Scientist: The target is an AraC family transcriptional regulator from Phytoactinopolyspora, possibly just one domain of it.

Target sequence: MLDDAIGPDGQPVPDLELDLDVPDYVEHALRIIHKNPTEVISTAQLAQQVSIGERSLQLRFKRHLGVTPMAYVRAVRLDRIREILIDSRPGHGPTLDRISREWGFNHYGHFAAEYRNRFGERPNETLRRRPDATAT

Starting nanobody, numbered sequentially: EVQLQESGGGLVQAGGSLRLSCAASGSISGAILVGWYRQAPGKQREVVAVIIGNGMINYVDSVKGRFTISRDNAKNTVYLQMNSLKPEDTAVYYCNVRQFRGSITNEWGKGTLVTVSS

This is the structural model for those sequences.
Amino acid sequence: MLDDAIGPDGQPVPDLELDLDVPDYVEHALRIIHKNPTEVISTAQLAQQVSIGERSLQLRFKRHLGVTPMAYVRAVRLDRIREILIDSRPGHGPTLDRISREWGFNHYGHFAAEYRNRFGERPNETLRRRPDATAT
Amino acid sequence: EVQLQESGGGLVQAGGSLRLSCAASGSISGAILVGWYRQAPGKQREVVAVIIGNGMINYVDSVKGRFTISRDNAKNTVYLQMNSLKPEDTAVYYCNVRQFRGSITNEWGKGTLVTVSS
């Protein structure tokens, strides 16, 4: 059940049963990522902050979370962009191209596709649905 | 804490199909993992299918090619399409969501019974 299988893209297939006993340094890494996801720019940097080797952090993220550290960082960045778009006023918010670049996405088309895959709607659809500012 | 409710279970003949749904009471779009597990009578709960991170999917070997996991993040719902059902698939099916909210949380639904008759 824990055998190393290789997927069609040459990457290890994620384990079906992730180890629920998450080490303290992995939870620490998650806190760092969630606090300032744009300041986490490499796995090596994150590994240094939690005082373990880069390869060890990669292996632990795969074992316990099923993803690489930088894949997790990108997901958190998308979450933050969505929060900004939900709170934006029409006509006064940043352009979608600008906000995507500020959060480290180099190509709008790729950003929009990743956003849609994660949230089930395009970024401009989120922006058009404004929260009710007079909620009671 | 998110509450999870499964639906779509029932009695079906071998070779048939069912679609399970798992509705979450709150957002699961940021989940580390969403998945389906099952527990057959007298056996331990086993993983069936998982979606991890930004869409990596895996299945237990016994369901590959027959089951498809999917999610609709706008509706906070996870699905399991089960085709070519076999009596061995008879089990209570559970939805699972793992999230990070200051620490890792692990939420389970109450389960839905699937019975496959020969």
């Amino acid at each position: 059940m824990l055998d190393d299988a290789i997927g069609p893209d040459g990457q290890p297939v994620p384990d079906l049963e992730l180890d629920l006993d998450v080490p303290d340094y992995v939870e620490h890494a998650l806190r760092i990522i969630h606090k300032n996801p744009t300041e986490v720019i490499s796995t090596a940097q994150l590994a240094q902050q939690v005082s373990i080797g880069e390869r060890s952090l990669q292996l632990r993220f795969k074992r316990h979370l099923g993803v690489t550290p930088m894949a997790y960082v990108r997901a958190v960045r998308l979450d933050r962009i969505r929060e900004i778009l939900i709170d934006s006023r029409p006509g006064h918010g940043p352009t979608l191209d600008r906000i995507s670049r500020e959060w480290g996405f180099n190509h709008y088309g790729h950003f929009a596709a990743e956003y849609r895959n994660r949230f089930g709607e395009r970024p401009n659809e989120t922006l058009r649905r404004r929260p009710d500012a007079t909620a009671t | 804490e998110v509450q999870l409710q499964e639906s779509g279970g029932g009695l079906v003949q071998a070779g048939g199909s069912l679609r399970l749904s798992c509705a979450a009471s709150g957002s699961i779009s940021g989940a580390i993992l969403v998945g389906w597990y099952r527990q057959a009578p007298g056996k331990q709960r086993e993983v069936v299918a998982v979606i991890i991170g930004n869409g990596m999917i895996n299945y237990v070997d016994s369901v590959k090619g027959r089951f498809t996991i999917s999610r609709d993040n706008a509706k906070n719902t996870v699905y399991l399409q089960m085709n070519s059902l076999k009596p061995e698939d008879t089990a209570v099916y559970y939805c699972n969501v793992r999230q990070f909210r200051g620490s890792i949380t692990n939420e389970w639904g109450k389960g839905t019974l699937v019975t496959v008759s020969s």

Everything said here about structures and binding comes from computed predictions, not measurements.

The first mutant is R98L, in the nanobody's CDR3. What does it do?

Colleague: Arg98 only grazes the target's Leu20 and His64, yet leucine is predicted to weaken binding. The mutant has no reliable docked arrangement, and such faint original contacts don't explain why. Arginine stays.

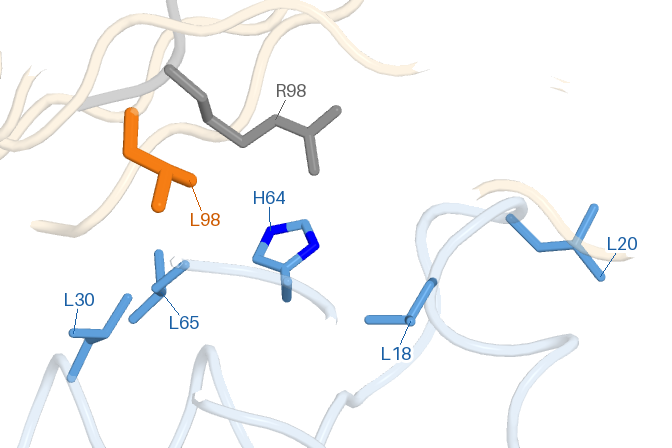
R98L near target Leu20 and His64, with the old side chain gray, the new one orange and target residues blue. These views use one predicted model apiece and draw its polar contacts as dashes; some don't hold up in repeat predictions, and the text doesn't count them.

Scientist: What about I52L, in CDR2?

Colleague: Ile52 rests against target Pro14 and Gly66. With leucine, computed binding goes up, and this mutant becomes the parent. Leu52 lies against Gly66 and Val67, and the nanobody shifts, gaining hydrogen bonds from its Gly30 backbone to target Arg118 and from its Arg98 to the target's His64 backbone. Moving the side chain's branch point may allow a better seating.

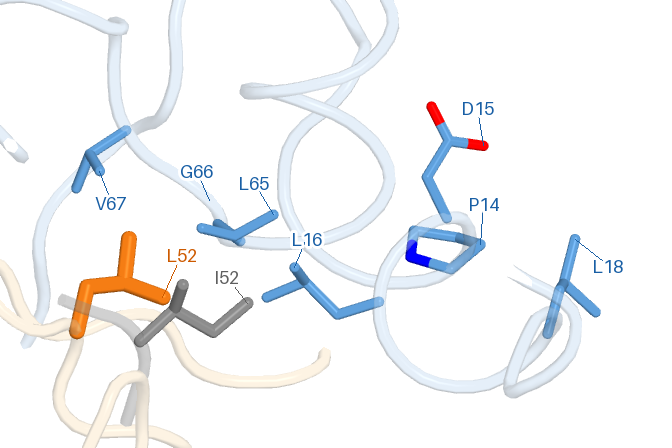
I52L with target Pro14, Gly66 and Val67.

Scientist: And N106S on that parent?

Colleague: Asn106, in CDR3, leans on target Leu20. Serine is predicted to weaken binding sharply, so it is dropped. No convincing complex emerges; perhaps serine is too short to supply a contact this arrangement depends on.

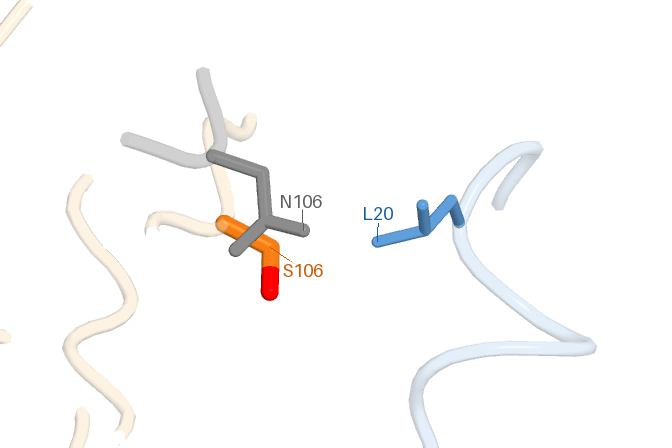
N106S beside target Leu20.

Scientist: How does L33F fare, in CDR1?

Colleague: Leu33 just brushes target Leu16. Computed binding goes down with phenylalanine, and leucine stays. The ring reaches target Leu18 and the nanobody's Val50 meets Leu16, but the binder moves and its Gly30 loses the bond to target Arg118. The added bulk may push it out of register.

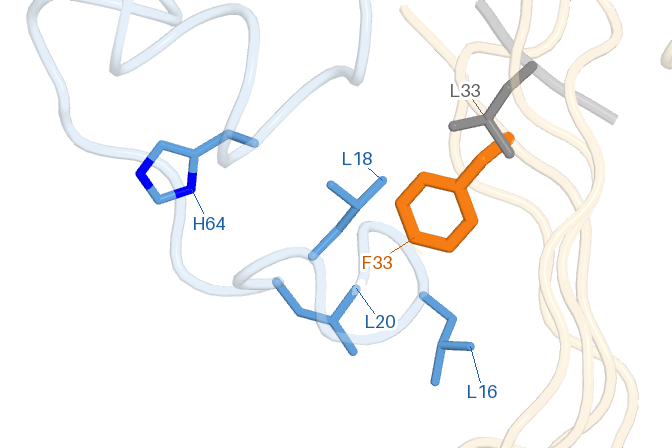
L33F among target Leu16, Leu18 and Leu20.

Scientist: What happens with G53L, in CDR2?

Colleague: Gly53 offers only a backbone hydrogen bond to target Arg118. Leucine is predicted to strengthen binding and is carried forward. It keeps that bond and nestles against target Val67, Tyr72 and Ala75, probably covering a hydrophobic patch that glycine leaves bare. The nanobody shifts again: its Arg98 bonds to the backbone of target Leu20, while its Asn106 eases away from that residue.

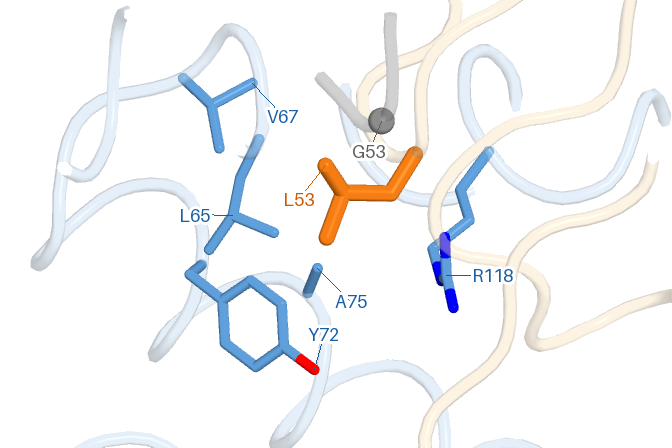
G53L with target Val67, Tyr72, Ala75 and Arg118.

Scientist: And N106S in this new background?

Colleague: Asn106 now only skims target Leu20. Computed binding is essentially unchanged, and the parent stands. Serine makes no lasting contact, and the nanobody's Arg98 loses its bond to Leu20. The same mutation seems to cost little once the position has drifted from the interface.

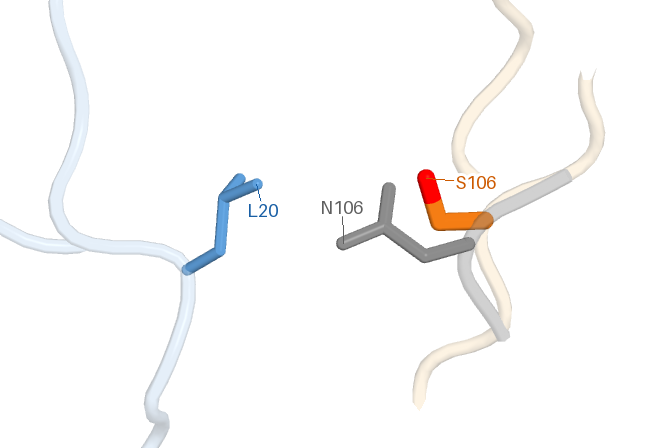
N106S next to target Leu20.

Scientist: What does V50I do?

Colleague: Val50, in CDR2, is at the edge of contact with target Leu16. Isoleucine is predicted to strengthen binding, giving a new parent. It sits properly against Leu16, so its extra carbon probably closes a small hydrophobic gap.

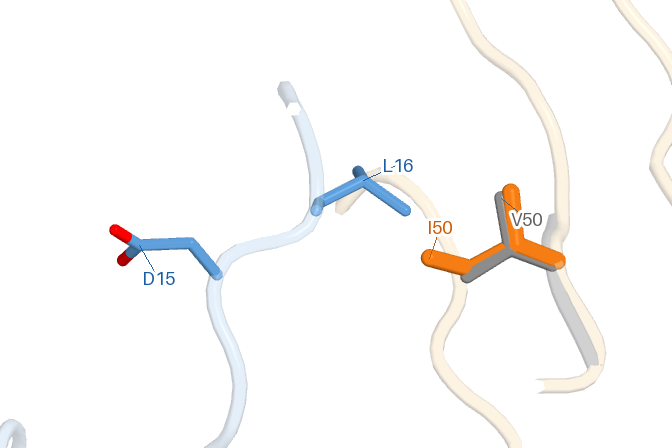
V50I near target Asp15 and Leu16.

Scientist: And I57F, further along CDR2?

Colleague: Ile57 has no consistent contact with the target. Computed binding goes down, so isoleucine remains. The ring merely grazes target Val13 and Pro14. The nanobody's Asn54 meets target Val67, but its Ala31 and Asn73 lose hydrogen bonds to target Arg118 and Phe119, respectively, which likely outweighs those gains.

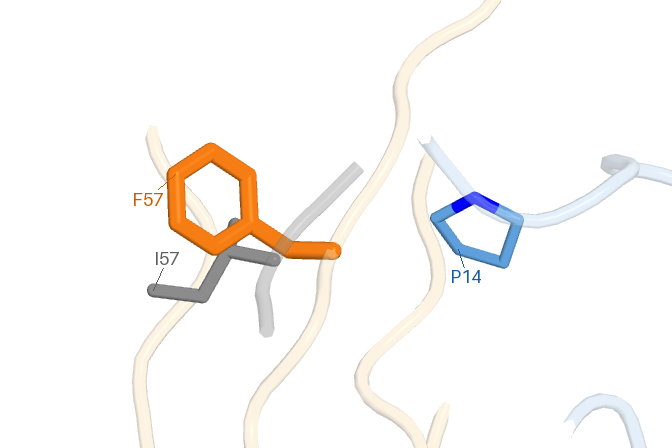
I57F beside target Pro14.

Scientist: Back in CDR3, what about F100V?

Colleague: Phe100 lies against Leu30, Arg31 and His34 on a target helix. Valine is predicted to weaken binding greatly and is not kept. It touches Leu30, His34 and Tyr72 but misses Arg31. Elsewhere, the nanobody's Ala31 and Leu53 lose their bonds to target Arg118, and its Asn73 swaps target Phe119 for Arg118. A small side chain probably cannot replace the ring's broad face.

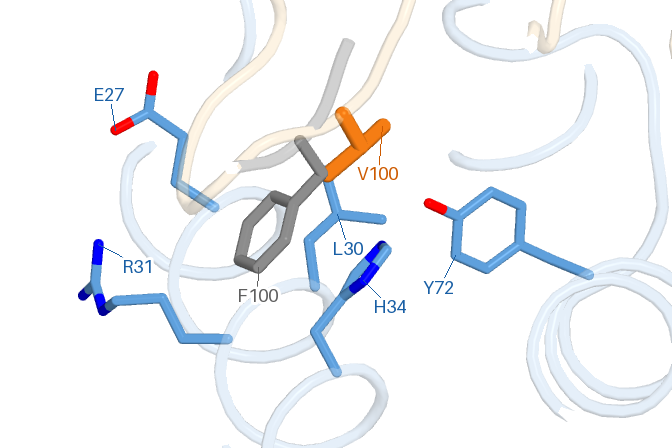
F100V with target Leu30, Arg31, His34 and Tyr72.

Scientist: And F100L?

Colleague: It replaces the same ring on the same helix. Computed binding again goes down steeply, and Phe100 stays. This mutant finds no dependable placement. Together with valine, that suggests the site needs aromatic size and flatness as well as hydrophobicity.

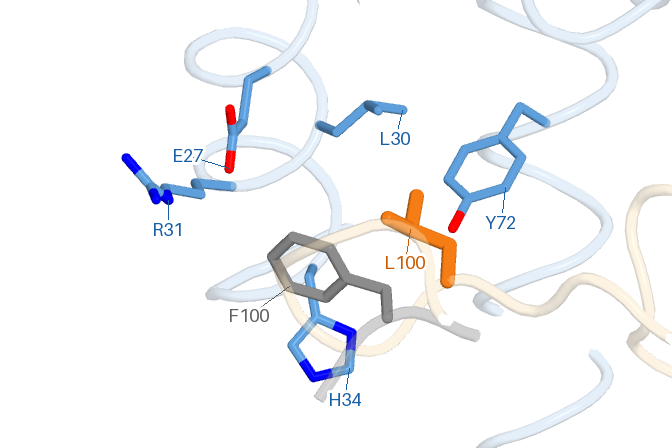
F100L with target Leu30, Arg31 and His34.

Scientist: What does I104T do in that loop?

Colleague: Ile104 touches target Val22 and Leu30, and its backbone bonds to Glu27. Predicted binding holds about level, so the parent is retained. Threonine keeps Val22 and the backbone bond, gives up Leu30, and settles against Glu27 with an added hydrogen bond. The polar gain apparently offsets the hydrophobic loss.

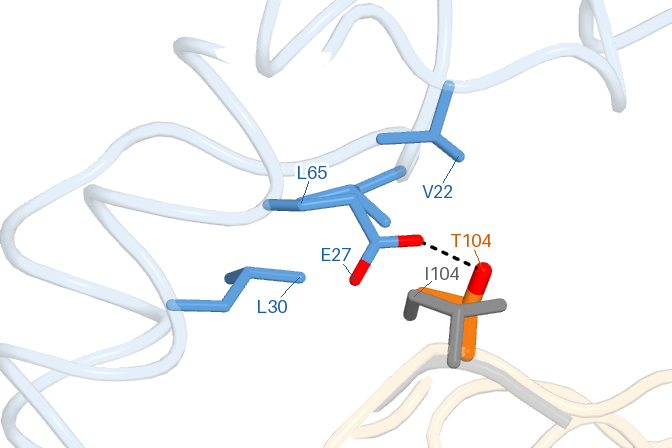
I104T among target Val22, Glu27 and Leu30.

Scientist: How about L33N?

Colleague: In the current parent, Leu33 presses against target Leu18. With asparagine, computed binding goes up, and the mutation is kept. Asn33 hardly reaches Leu18, but the nanobody's Ile50 moves from target Leu16 onto Leu18, and its framework Trp108 meets target Leu20. Since phenylalanine went the other way, less hydrophobic bulk here may let other residues seat better.

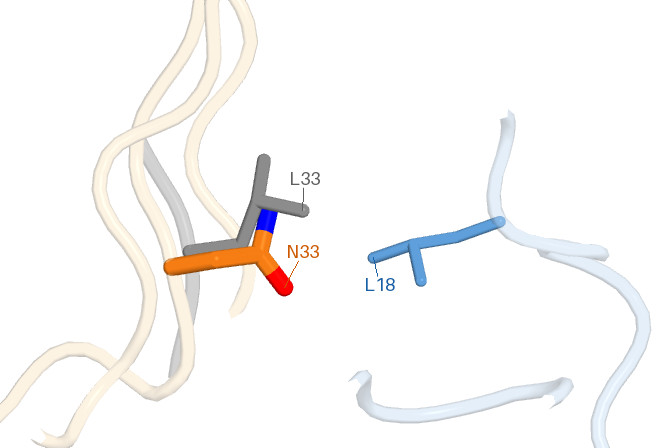
L33N beside target Leu18.

Scientist: What comes of R98P?

Colleague: Arg98 now lies along target Leu20 and hydrogen-bonds to the His64 backbone. Proline is predicted to weaken binding severely and is discarded. It still touches Leu20 but cannot make that bond. Despite some new contacts, the nanobody's Gly30, Leu52 and Trp108 lose target Arg118, Gly66 and Leu20, respectively. Proline's rigid backbone may also distort the base of CDR3.

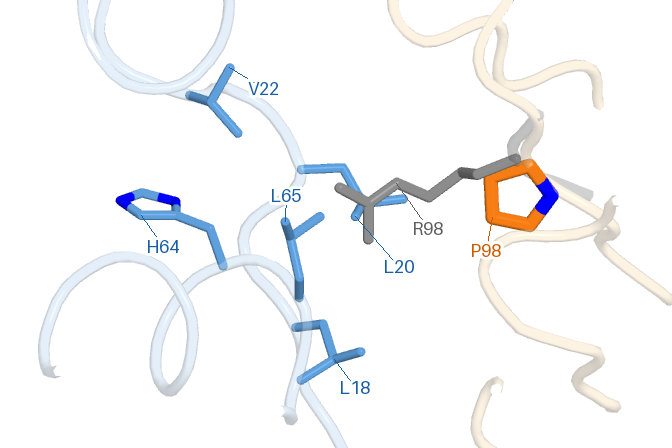
R98P with target Leu20 and His64.

Scientist: And L53N?

Colleague: Leu53 covers target Val67, Tyr72 and Ala75, with its backbone bonded to Arg118. Computed binding goes down, and leucine stays. Asparagine retains only Tyr72 and the backbone bond. The nanobody's Ile32 and Asn54 pick up contacts, but its Gly30, Ala31 and Asn73 lose their bonds to target Arg118 and Phe119. A polar amide seems poorly suited to this hydrophobic patch.

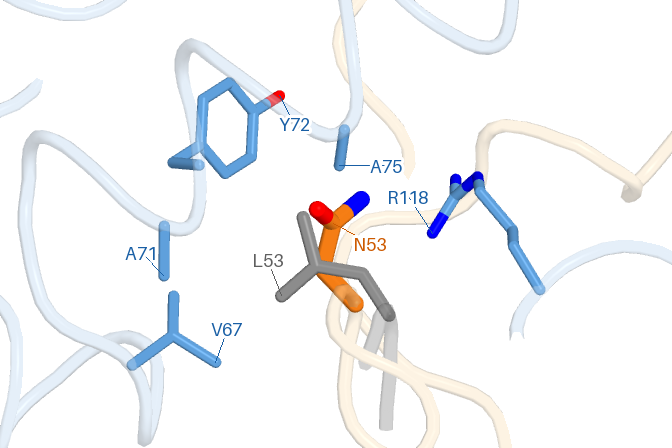
L53N with target Val67, Tyr72, Ala75 and Arg118.

Scientist: What about R98F?

Colleague: The starting point is again Arg98, against target Leu20 and bonded to His64. Phenylalanine is predicted to weaken binding, leaving the parent in place. It contacts target Leu20 and Val22, and the nanobody's Ile32 gains target Leu65. However, the His64 bond disappears, as do contacts from the nanobody's Val47 and Trp108. Leucine, proline and phenylalanine all lack arginine's long, hydrogen-bonding side chain, which may be what matters.

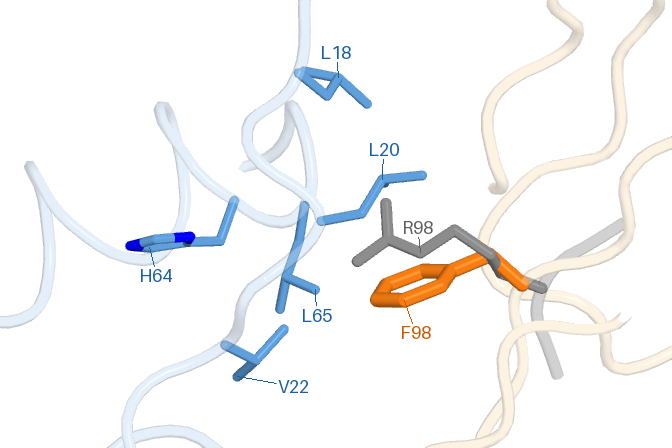
R98F near target Leu20, Val22 and His64.

Scientist: And L53M?

Colleague: Leu53 again starts on target Val67, Tyr72 and Ala75. Computed binding stays about the same, so leucine is retained. Methionine keeps Tyr72, Ala75 and the backbone bond, trading Val67 for contact with Arg118. The patch appears to accept either of these similarly sized hydrophobic side chains.

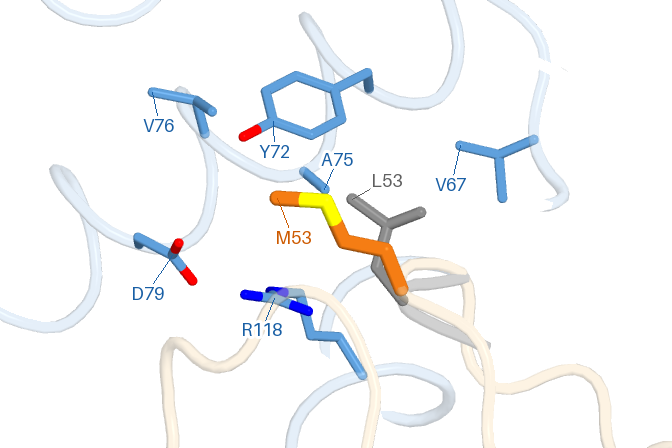
L53M with target Val67, Tyr72, Ala75 and Arg118.

Scientist: Which design comes out best overall?

Colleague: The one carrying L33N, V50I, I52L and G53L. It is predicted to bind far more strongly than the start, with a confidently modelled interface.

Final sequence: EVQLQESGGGLVQAGGSLRLSCAASGSISGAINVGWYRQAPGKQREVVAIILLNGMINYVDSVKGRFTISRDNAKNTVYLQMNSLKPEDTAVYYCNVRQFRGSITNEWGKGTLVTVSS

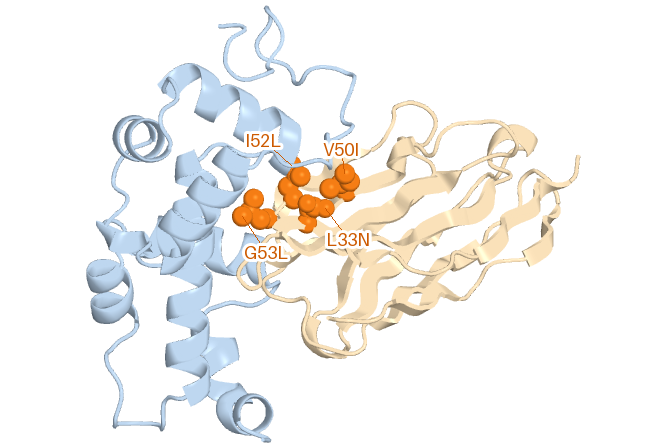
The final complex, with the target pale blue, the nanobody pale orange and the side chains that differ from the start as orange spheres.

Scientist: So what does this target want from a binder?

Colleague: The predictions favor an aromatic ring at binder position 100, against target Leu30, Arg31 and His34, and leucine or methionine at 53, over target Tyr72 and Ala75. They favor arginine at 98, reaching the target's His64 backbone, leucine at 52 by target Gly66, and isoleucine at 50 by target Leu18, with asparagine at 33 apparently leaving it room. Position 104 takes isoleucine or threonine.

They also favor preserving the backbone hydrogen bonds from binder positions 30, 31 and 53 to target Arg118, and the bond from binder Asn73 to target Phe119. The changes to avoid are a smaller aliphatic residue at 100, a nonpolar one at 98, asparagine at 53, and phenylalanine at 33 or 57. Shortening 106 looks risky whenever it rests on target Leu20.